The target was the first OB-fold domain of a Brassica protein of the replication protein A 70 kDa DNA-binding subunit B/D type. The site was a face of its β-sheet, together with an exposed strand edge and the neighbouring loops.

Target sequence: MAISRVFFSDLKTGKCSSVVEARLLRYWEARNVKRGWELMWVDMLLVDVNATMMQATISAHRVPRYQERLTAGAMYSMADFDVARCAQNFRLCDSSLMIRFNESTSFDEIDDRSLRCLRKHSGSVTSRS

Starting minibinder, 91 residues: DEEEEEEERLFRRLKRQIRRQLKKNGISGVSDEEIELMAKHVLFHLQHSGSPFADDDDEELEIVFTYVDGDGEEKRDRVRIVVDVNLDDDD

Predicted starting complex, target first:
């Protein structure tokens, strides 16, 4: 049983359908005061298990889907996002890449031990070796 | 070139606004690097969001930044930024 995982260092520009597990270090929410503090965009700083940082952005029209699910310090499983080059002037970290959420993007909080019981599947093992 | 100089001036103005708001609101412990990150985020979205601001209207943003402090507690700090490319220190 294996999760198809990649690391931020494996990413290339284009659409990424692989799974990355990362911790949300911090995020910024910008709100338009003149429009009732409507949330305009969210930027995030993420770190993967190899301590590689990556920035990500959720545009305004997608923000409502995610905004109540963001918890700083929590771990997430994310997949199906766009990867683009990030100009030097806009880099929040050392990476030359950034992630943009699209309509297919999943971003789900995970628990490190949530699947261990399912992996064992009971004591009934038909080991074959 | 002239576009880079204008961008740098707006960047410095944004940082100054953020610093003033942090001081006004009594918020301490925000590093210069965080202030720069906030200003870069605003710049990025001003330049890549098309025309989020009307020519004859100021836009006012509230930025809430959320992080985990040294005790593991989630913290939220906020600043208010007025975005007006014609703004010079109004009298």

All structures and effects described here were predicted by computation, and none was checked by experiment.

In the starting design, binder strand 1 paired through backbone hydrogen bonds with target Y27, E29, R31 and V33. Binder helix 2 lay across target W28, W41, D43 and M98 and reached the target loop bearing F90 and L92. Each mutant was made from and compared with the current lead, the best design up to that point, which was initially the starting design. All mutations were in the binder.

V68I left the modelled interface essentially unchanged. Valine and isoleucine at this strand 1 position both rested against target A72, so the extra methyl group found no new partner. The mutation was not kept.

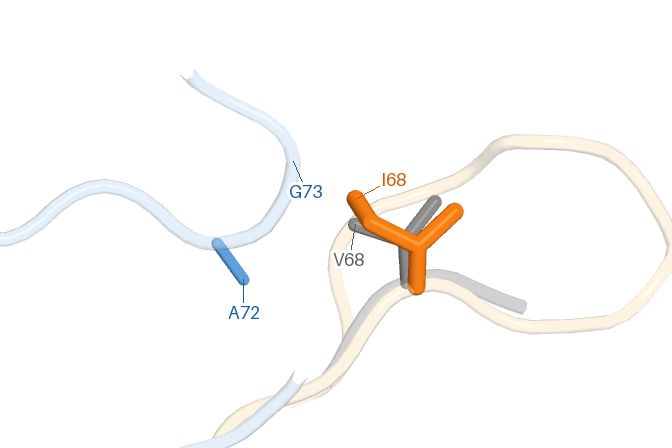
V68I with the old side chain in gray, the new one in orange, and target A72 and G73 in blue. Here and below, any dashes link polar atoms that lie close in one sampled model; the text follows the consensus of the predictions, so the two can differ.

With E60Y, the modelled interface deteriorated sharply. The strand 1 glutamate had lain against target V33 and shared a backbone hydrogen bond with it, whereas the mutant could not be placed reliably. Tyrosine offers the same backbone groups, which suggested that the side chain mattered too.

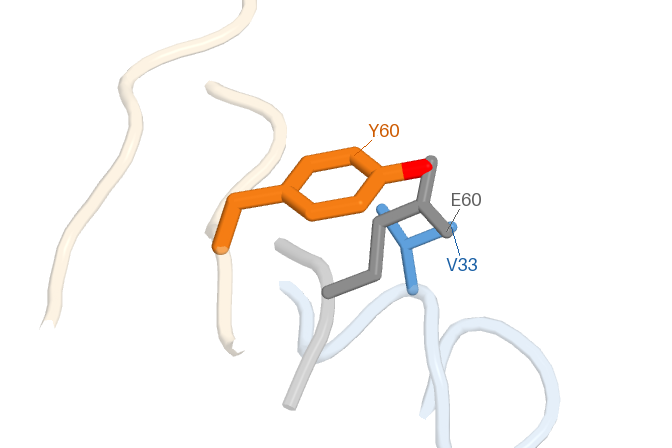
E60Y beside target V33.

F44W+R76Y made the modelled interface deteriorate. In helix 2, F44 had contacted target F90 and M98; tryptophan kept M98 but exchanged F90 for R100. In strand 2, R76 had grazed target Y27, and tyrosine found no lasting partner. The binder shifted, bringing its M38 onto target W28 in place of its L37 and breaking the hydrogen bond from its E74 to target A72. The larger indole may have displaced the helix, but neither mutation was tried alone.

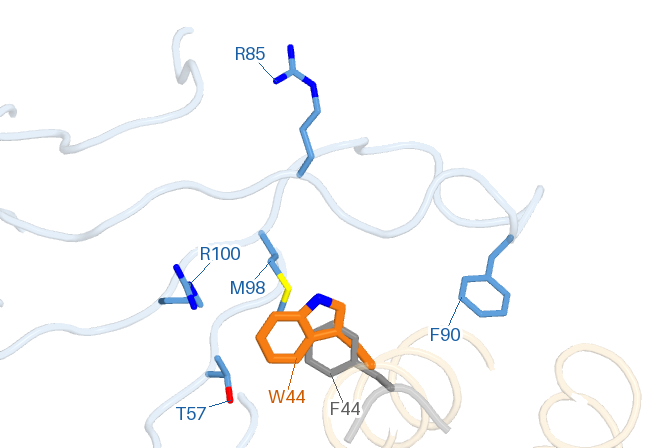
F44W among target T57, R85, F90, M98 and R100.

Q47E made no appreciable difference to the modelled interface and was not retained. The helix 2 glutamine had leaned on target F90, while glutamate made no consistent contact, so that interaction appeared to contribute little.

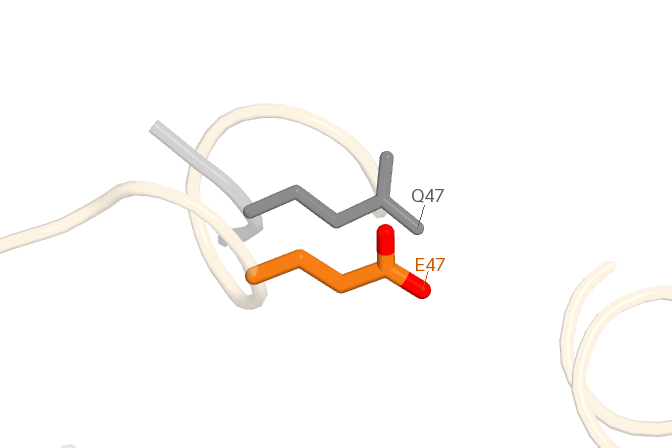
Q47E with the old binder laid onto the new pose and no target residue near enough to draw.

A large deterioration of the modelled interface followed I63K. The strand 1 isoleucine had sat against target W28, and with lysine the binder had no dependable placement. Putting a charge where a branched hydrocarbon had covered the indole was the likely cost.

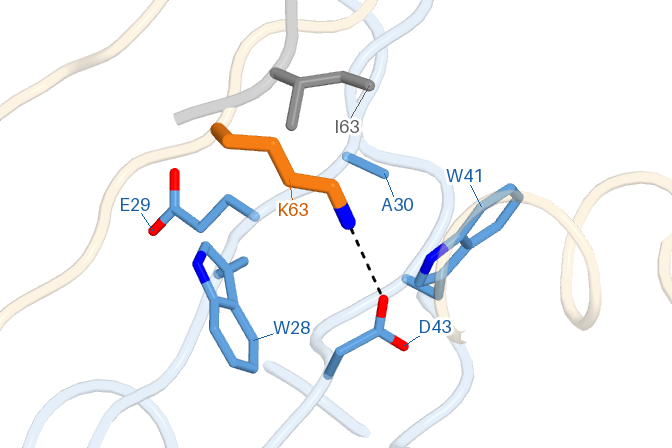
I63K with target W28, E29, A30, W41 and D43.

The E60T mutant had a modelled interface that deteriorated, though less than with E60Y. The glutamate's pairing and packing with target V33 again gave way to an uncertain pose. Threonine is small and usually suits strands, so bulk alone seemed an unlikely explanation; the length of glutamate, or its charge near target K34, may have mattered.

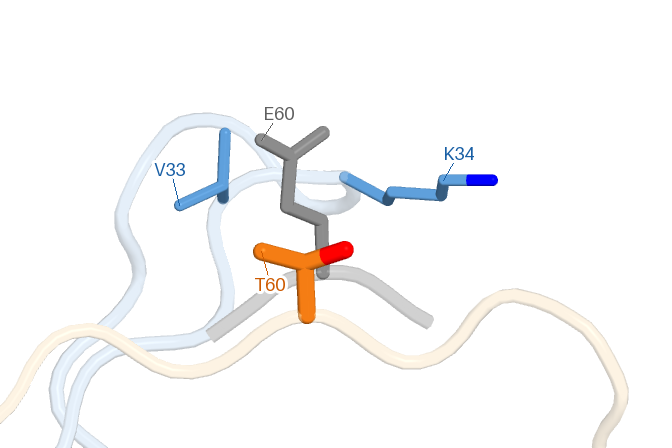
E60T next to target V33 and K34.

After L37I, the modelled interface held about level. Leucine in helix 2 had touched target W28 and L92, but isoleucine reached only L92, and binder L61 also came away from target M40. These losses apparently cost little, and the current lead stayed as it was.

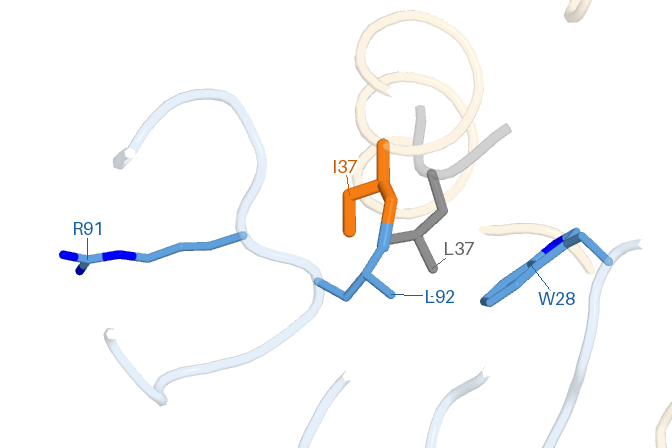
L37I with target W28, R91 and L92.

E60W+E74D caused the modelled interface to deteriorate greatly. Binder E60 had paired with target V33, and E74 in strand 2 had hydrogen-bonded to the backbone of target A72; the mutant yielded no trustworthy pose. This matched the earlier replacements of E60, although the shorter reach of aspartate at 74 could also have contributed.

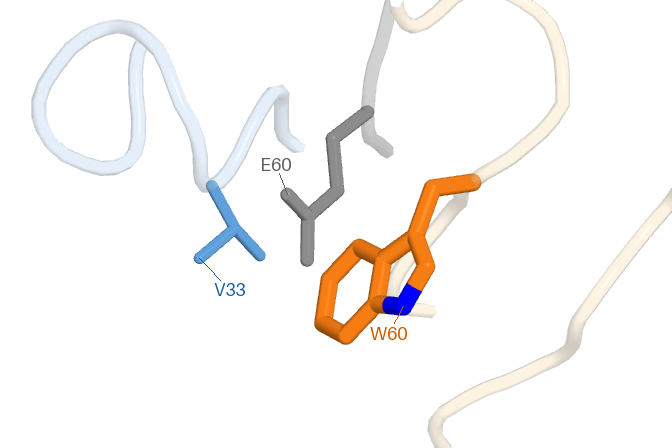
E60W alongside target V33.

With L61F+E74H, the modelled interface deteriorated severely. Binder L61 in strand 1 had rested on target M40, and binder E74 had bonded to the target backbone at A72. The mutant's position was too uncertain to assign new contacts, and the effects of the two mutations could not be separated.

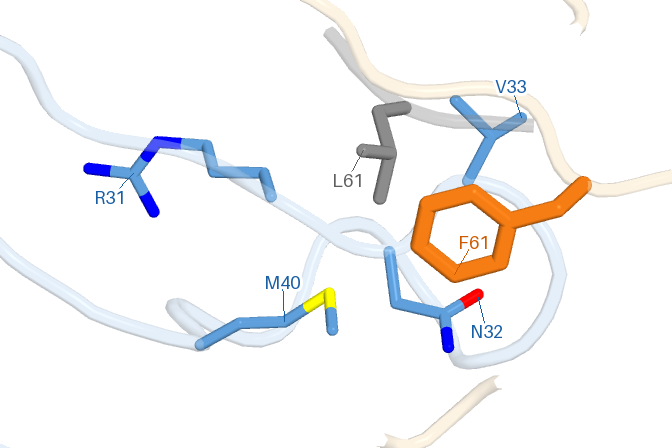
L61F with target R31, N32, V33 and M40, the mutant laid onto the earlier design's pose.

L37F+L61H brought a steep deterioration of the modelled interface. Binder L37 had covered target W28 and L92, and binder L61 target M40, but no reliable arrangement emerged for the mutant. A rigid ring might have crowded the helix contact, or a polar imidazole might have suited the methionine poorly.

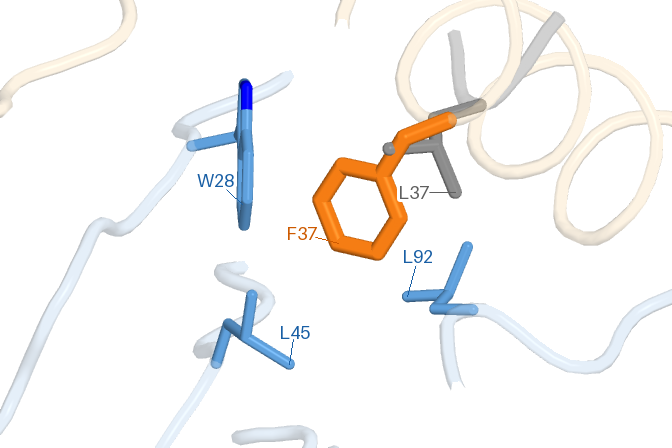
L37F near target W28, L45 and L92.

E59Y+L61F left the modelled interface no better or worse and was set aside. Tyrosine preserved the glutamate's hydrogen bond to target N32, and phenylalanine took over the leucine's contact with target M40. As the pose shifted, binder F11, E33 and L37 gained target F90, L92 and D43 respectively, while binder F44 left F90. Phenylalanine could therefore be accommodated at 61, which cast suspicion on E74H in the earlier pair without isolating it.

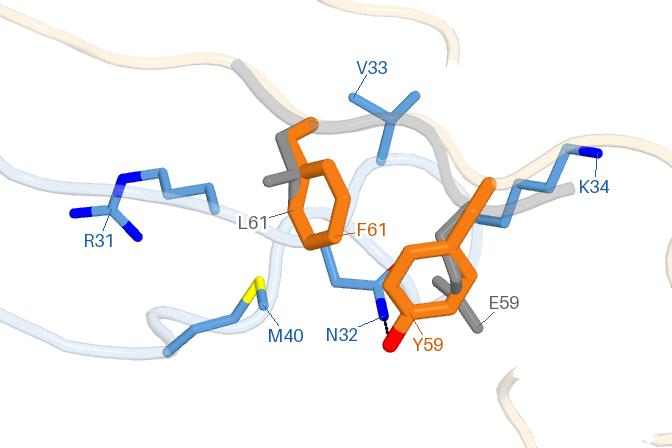
E59Y+L61F with target R31, N32, V33, K34 and M40.

V64I was neutral for the modelled interface and was not carried forward. Both residues paired with target E29 through the backbone, an interaction that either β-branched side chain would be expected to support.

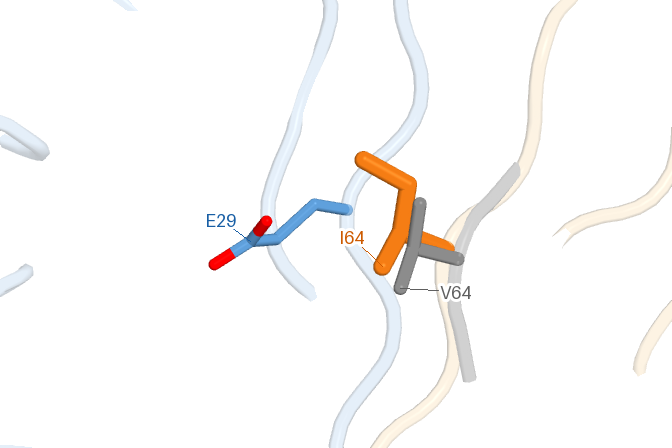
V64I beside target E29.

With H41L+H45N, the modelled interface improved, and this mutant became the current lead. In helix 2, H41 had contacted target W28, W41, D43 and L92, of which leucine retained W28 and D43. Asparagine at 45 kept the histidine's contact with target W41 and added a hydrogen bond to target D43, while binder E59 lost its bond to target N32. An aliphatic group against the indole and an amide donor beside the carboxylate plausibly fitted better than the histidines, though neither mutation could be credited alone.

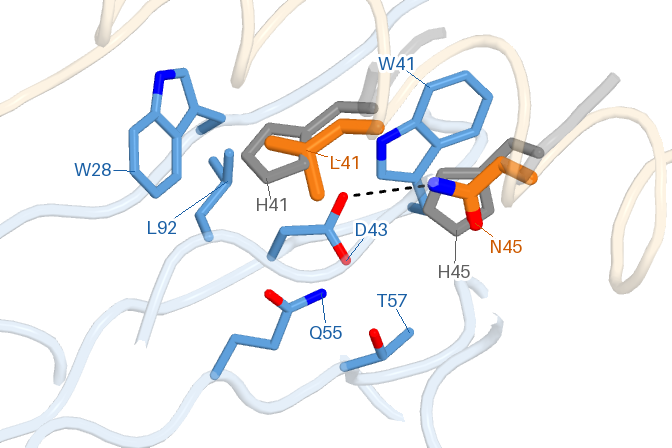
H41L+H45N among target W28, W41, D43, Q55, T57 and L92.

Q47N+F65Y led the modelled interface to deteriorate. Asparagine at 47 only brushed target F90, where glutamine had packed, and tyrosine at 65 in strand 1 lay against target W28 as phenylalanine had. Since Q47E had given up F90 harmlessly in the starting design, a poorly accommodated hydroxyl at 65 was the likelier, but unproven, cause.

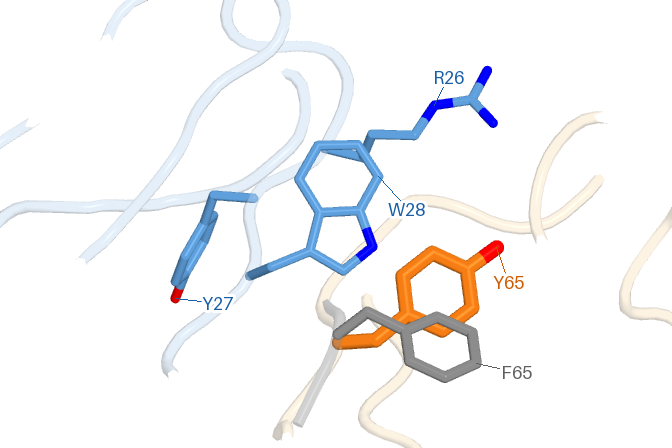
F65Y with target R26, Y27 and W28.

For D58E+E62F, the deterioration of the modelled interface was large. Binder loop residue 58 lost its backbone hydrogen bond to target K34. Phenylalanine at 62 kept the glutamate's pairing with target R31 and contact with target W37, and also reached target V33. However, the binder moved, separating its F44, L61 and E74 from target F90, M40 and A72 respectively. The local gain seemed outweighed by losses across the site.

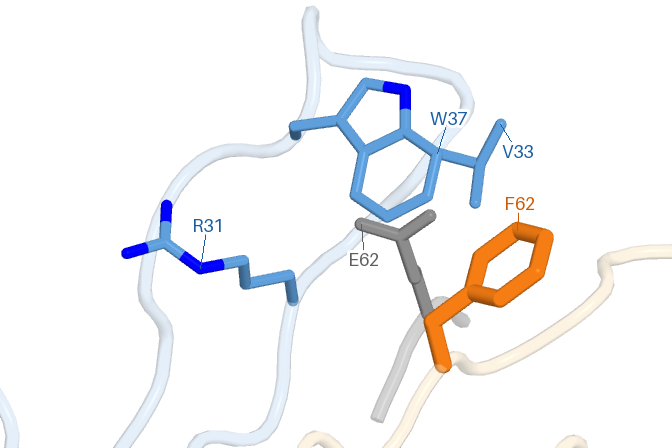
E62F near target R31, V33 and W37.

M38F made the modelled interface deteriorate. In the current lead this helix 2 methionine touched target W28; phenylalanine did too, and binder E59 regained its hydrogen bond to target N32. The contacts did not explain the decline.

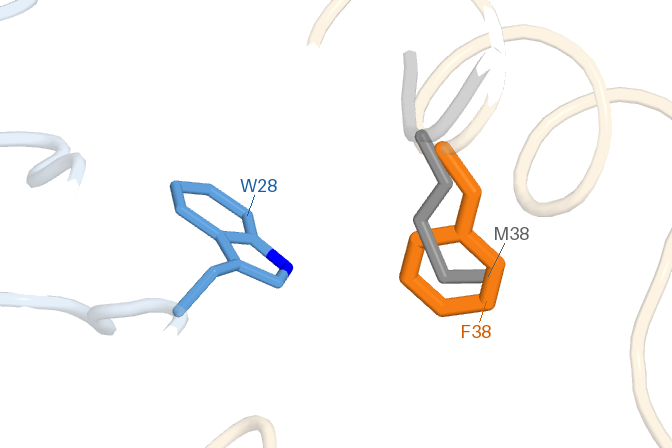
M38F next to target W28.

K40A improved the modelled interface greatly and was adopted into the current lead. The helix 2 lysine had lain against target F90 and hydrogen-bonded to the backbone of target R91. Alanine gave up that bond and contacted target Q88 and F90. Binder L37 exchanged target L92 for Q55, binder L41 gained target M98, and binder F44 gained target C86. Removing the long, charged side chain probably let the helix settle closer to the target.

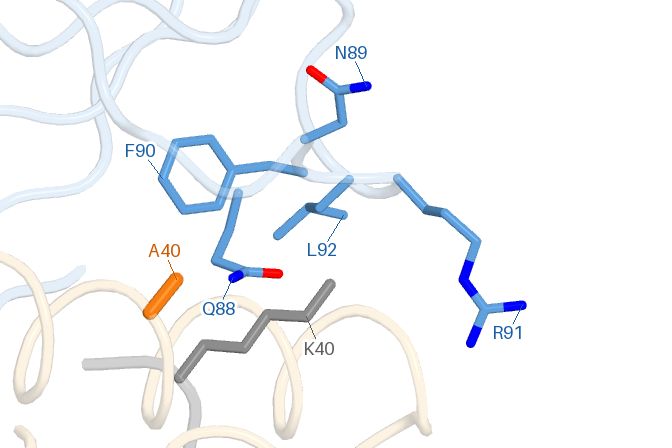
K40A with target Q88, N89, F90, R91 and L92.

The best design overall was K40A+H41L+H45N, whose modelled interface was confidently predicted and greatly improved over the start.

Final sequence: DEEEEEEERLFRRLKRQIRRQLKKNGISGVSDEEIELMAALVLFNLQHSGSPFADDDDEELEIVFTYVDGDGEEKRDRVRIVVDVNLDDDD

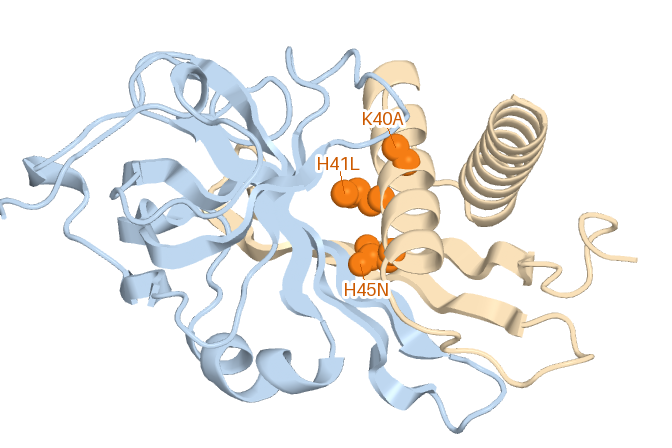
The whole final complex, with the target pale blue, the binder pale orange, and the side chains changed by K40A+H41L+H45N as orange spheres.

Taken together, the predictions favored a binder that paired one strand with the target edge from Y27 to V33 and laid a helix across the adjoining face. Target W28 was the hydrophobic centre, covered by binder L37, M38, L41, I63 and F65. On the helix, the favored pattern was a small residue at 40 facing target Q88 and F90, phenylalanine at 44 over target M98, and leucine at 41 together with asparagine at 45, which in the final model hydrogen-bonded to target D43 and T57. Acidic binder residues E34 and E36 formed salt bridges with target R26 and R91 respectively, though neither was varied.

On the binder strand, the predictions favored glutamate at 60 and a hydrophobic residue at 63, and accepted valine or isoleucine at 64 and 68. They argued against replacing binder E60, placing lysine at 63 or putting phenylalanine at 38. Tryptophan at 44, phenylalanine at 37 or 62, tyrosine at 65 and replacements of E74 also appeared in poorer mutants, but only alongside other mutations, so the case for avoiding them was less certain.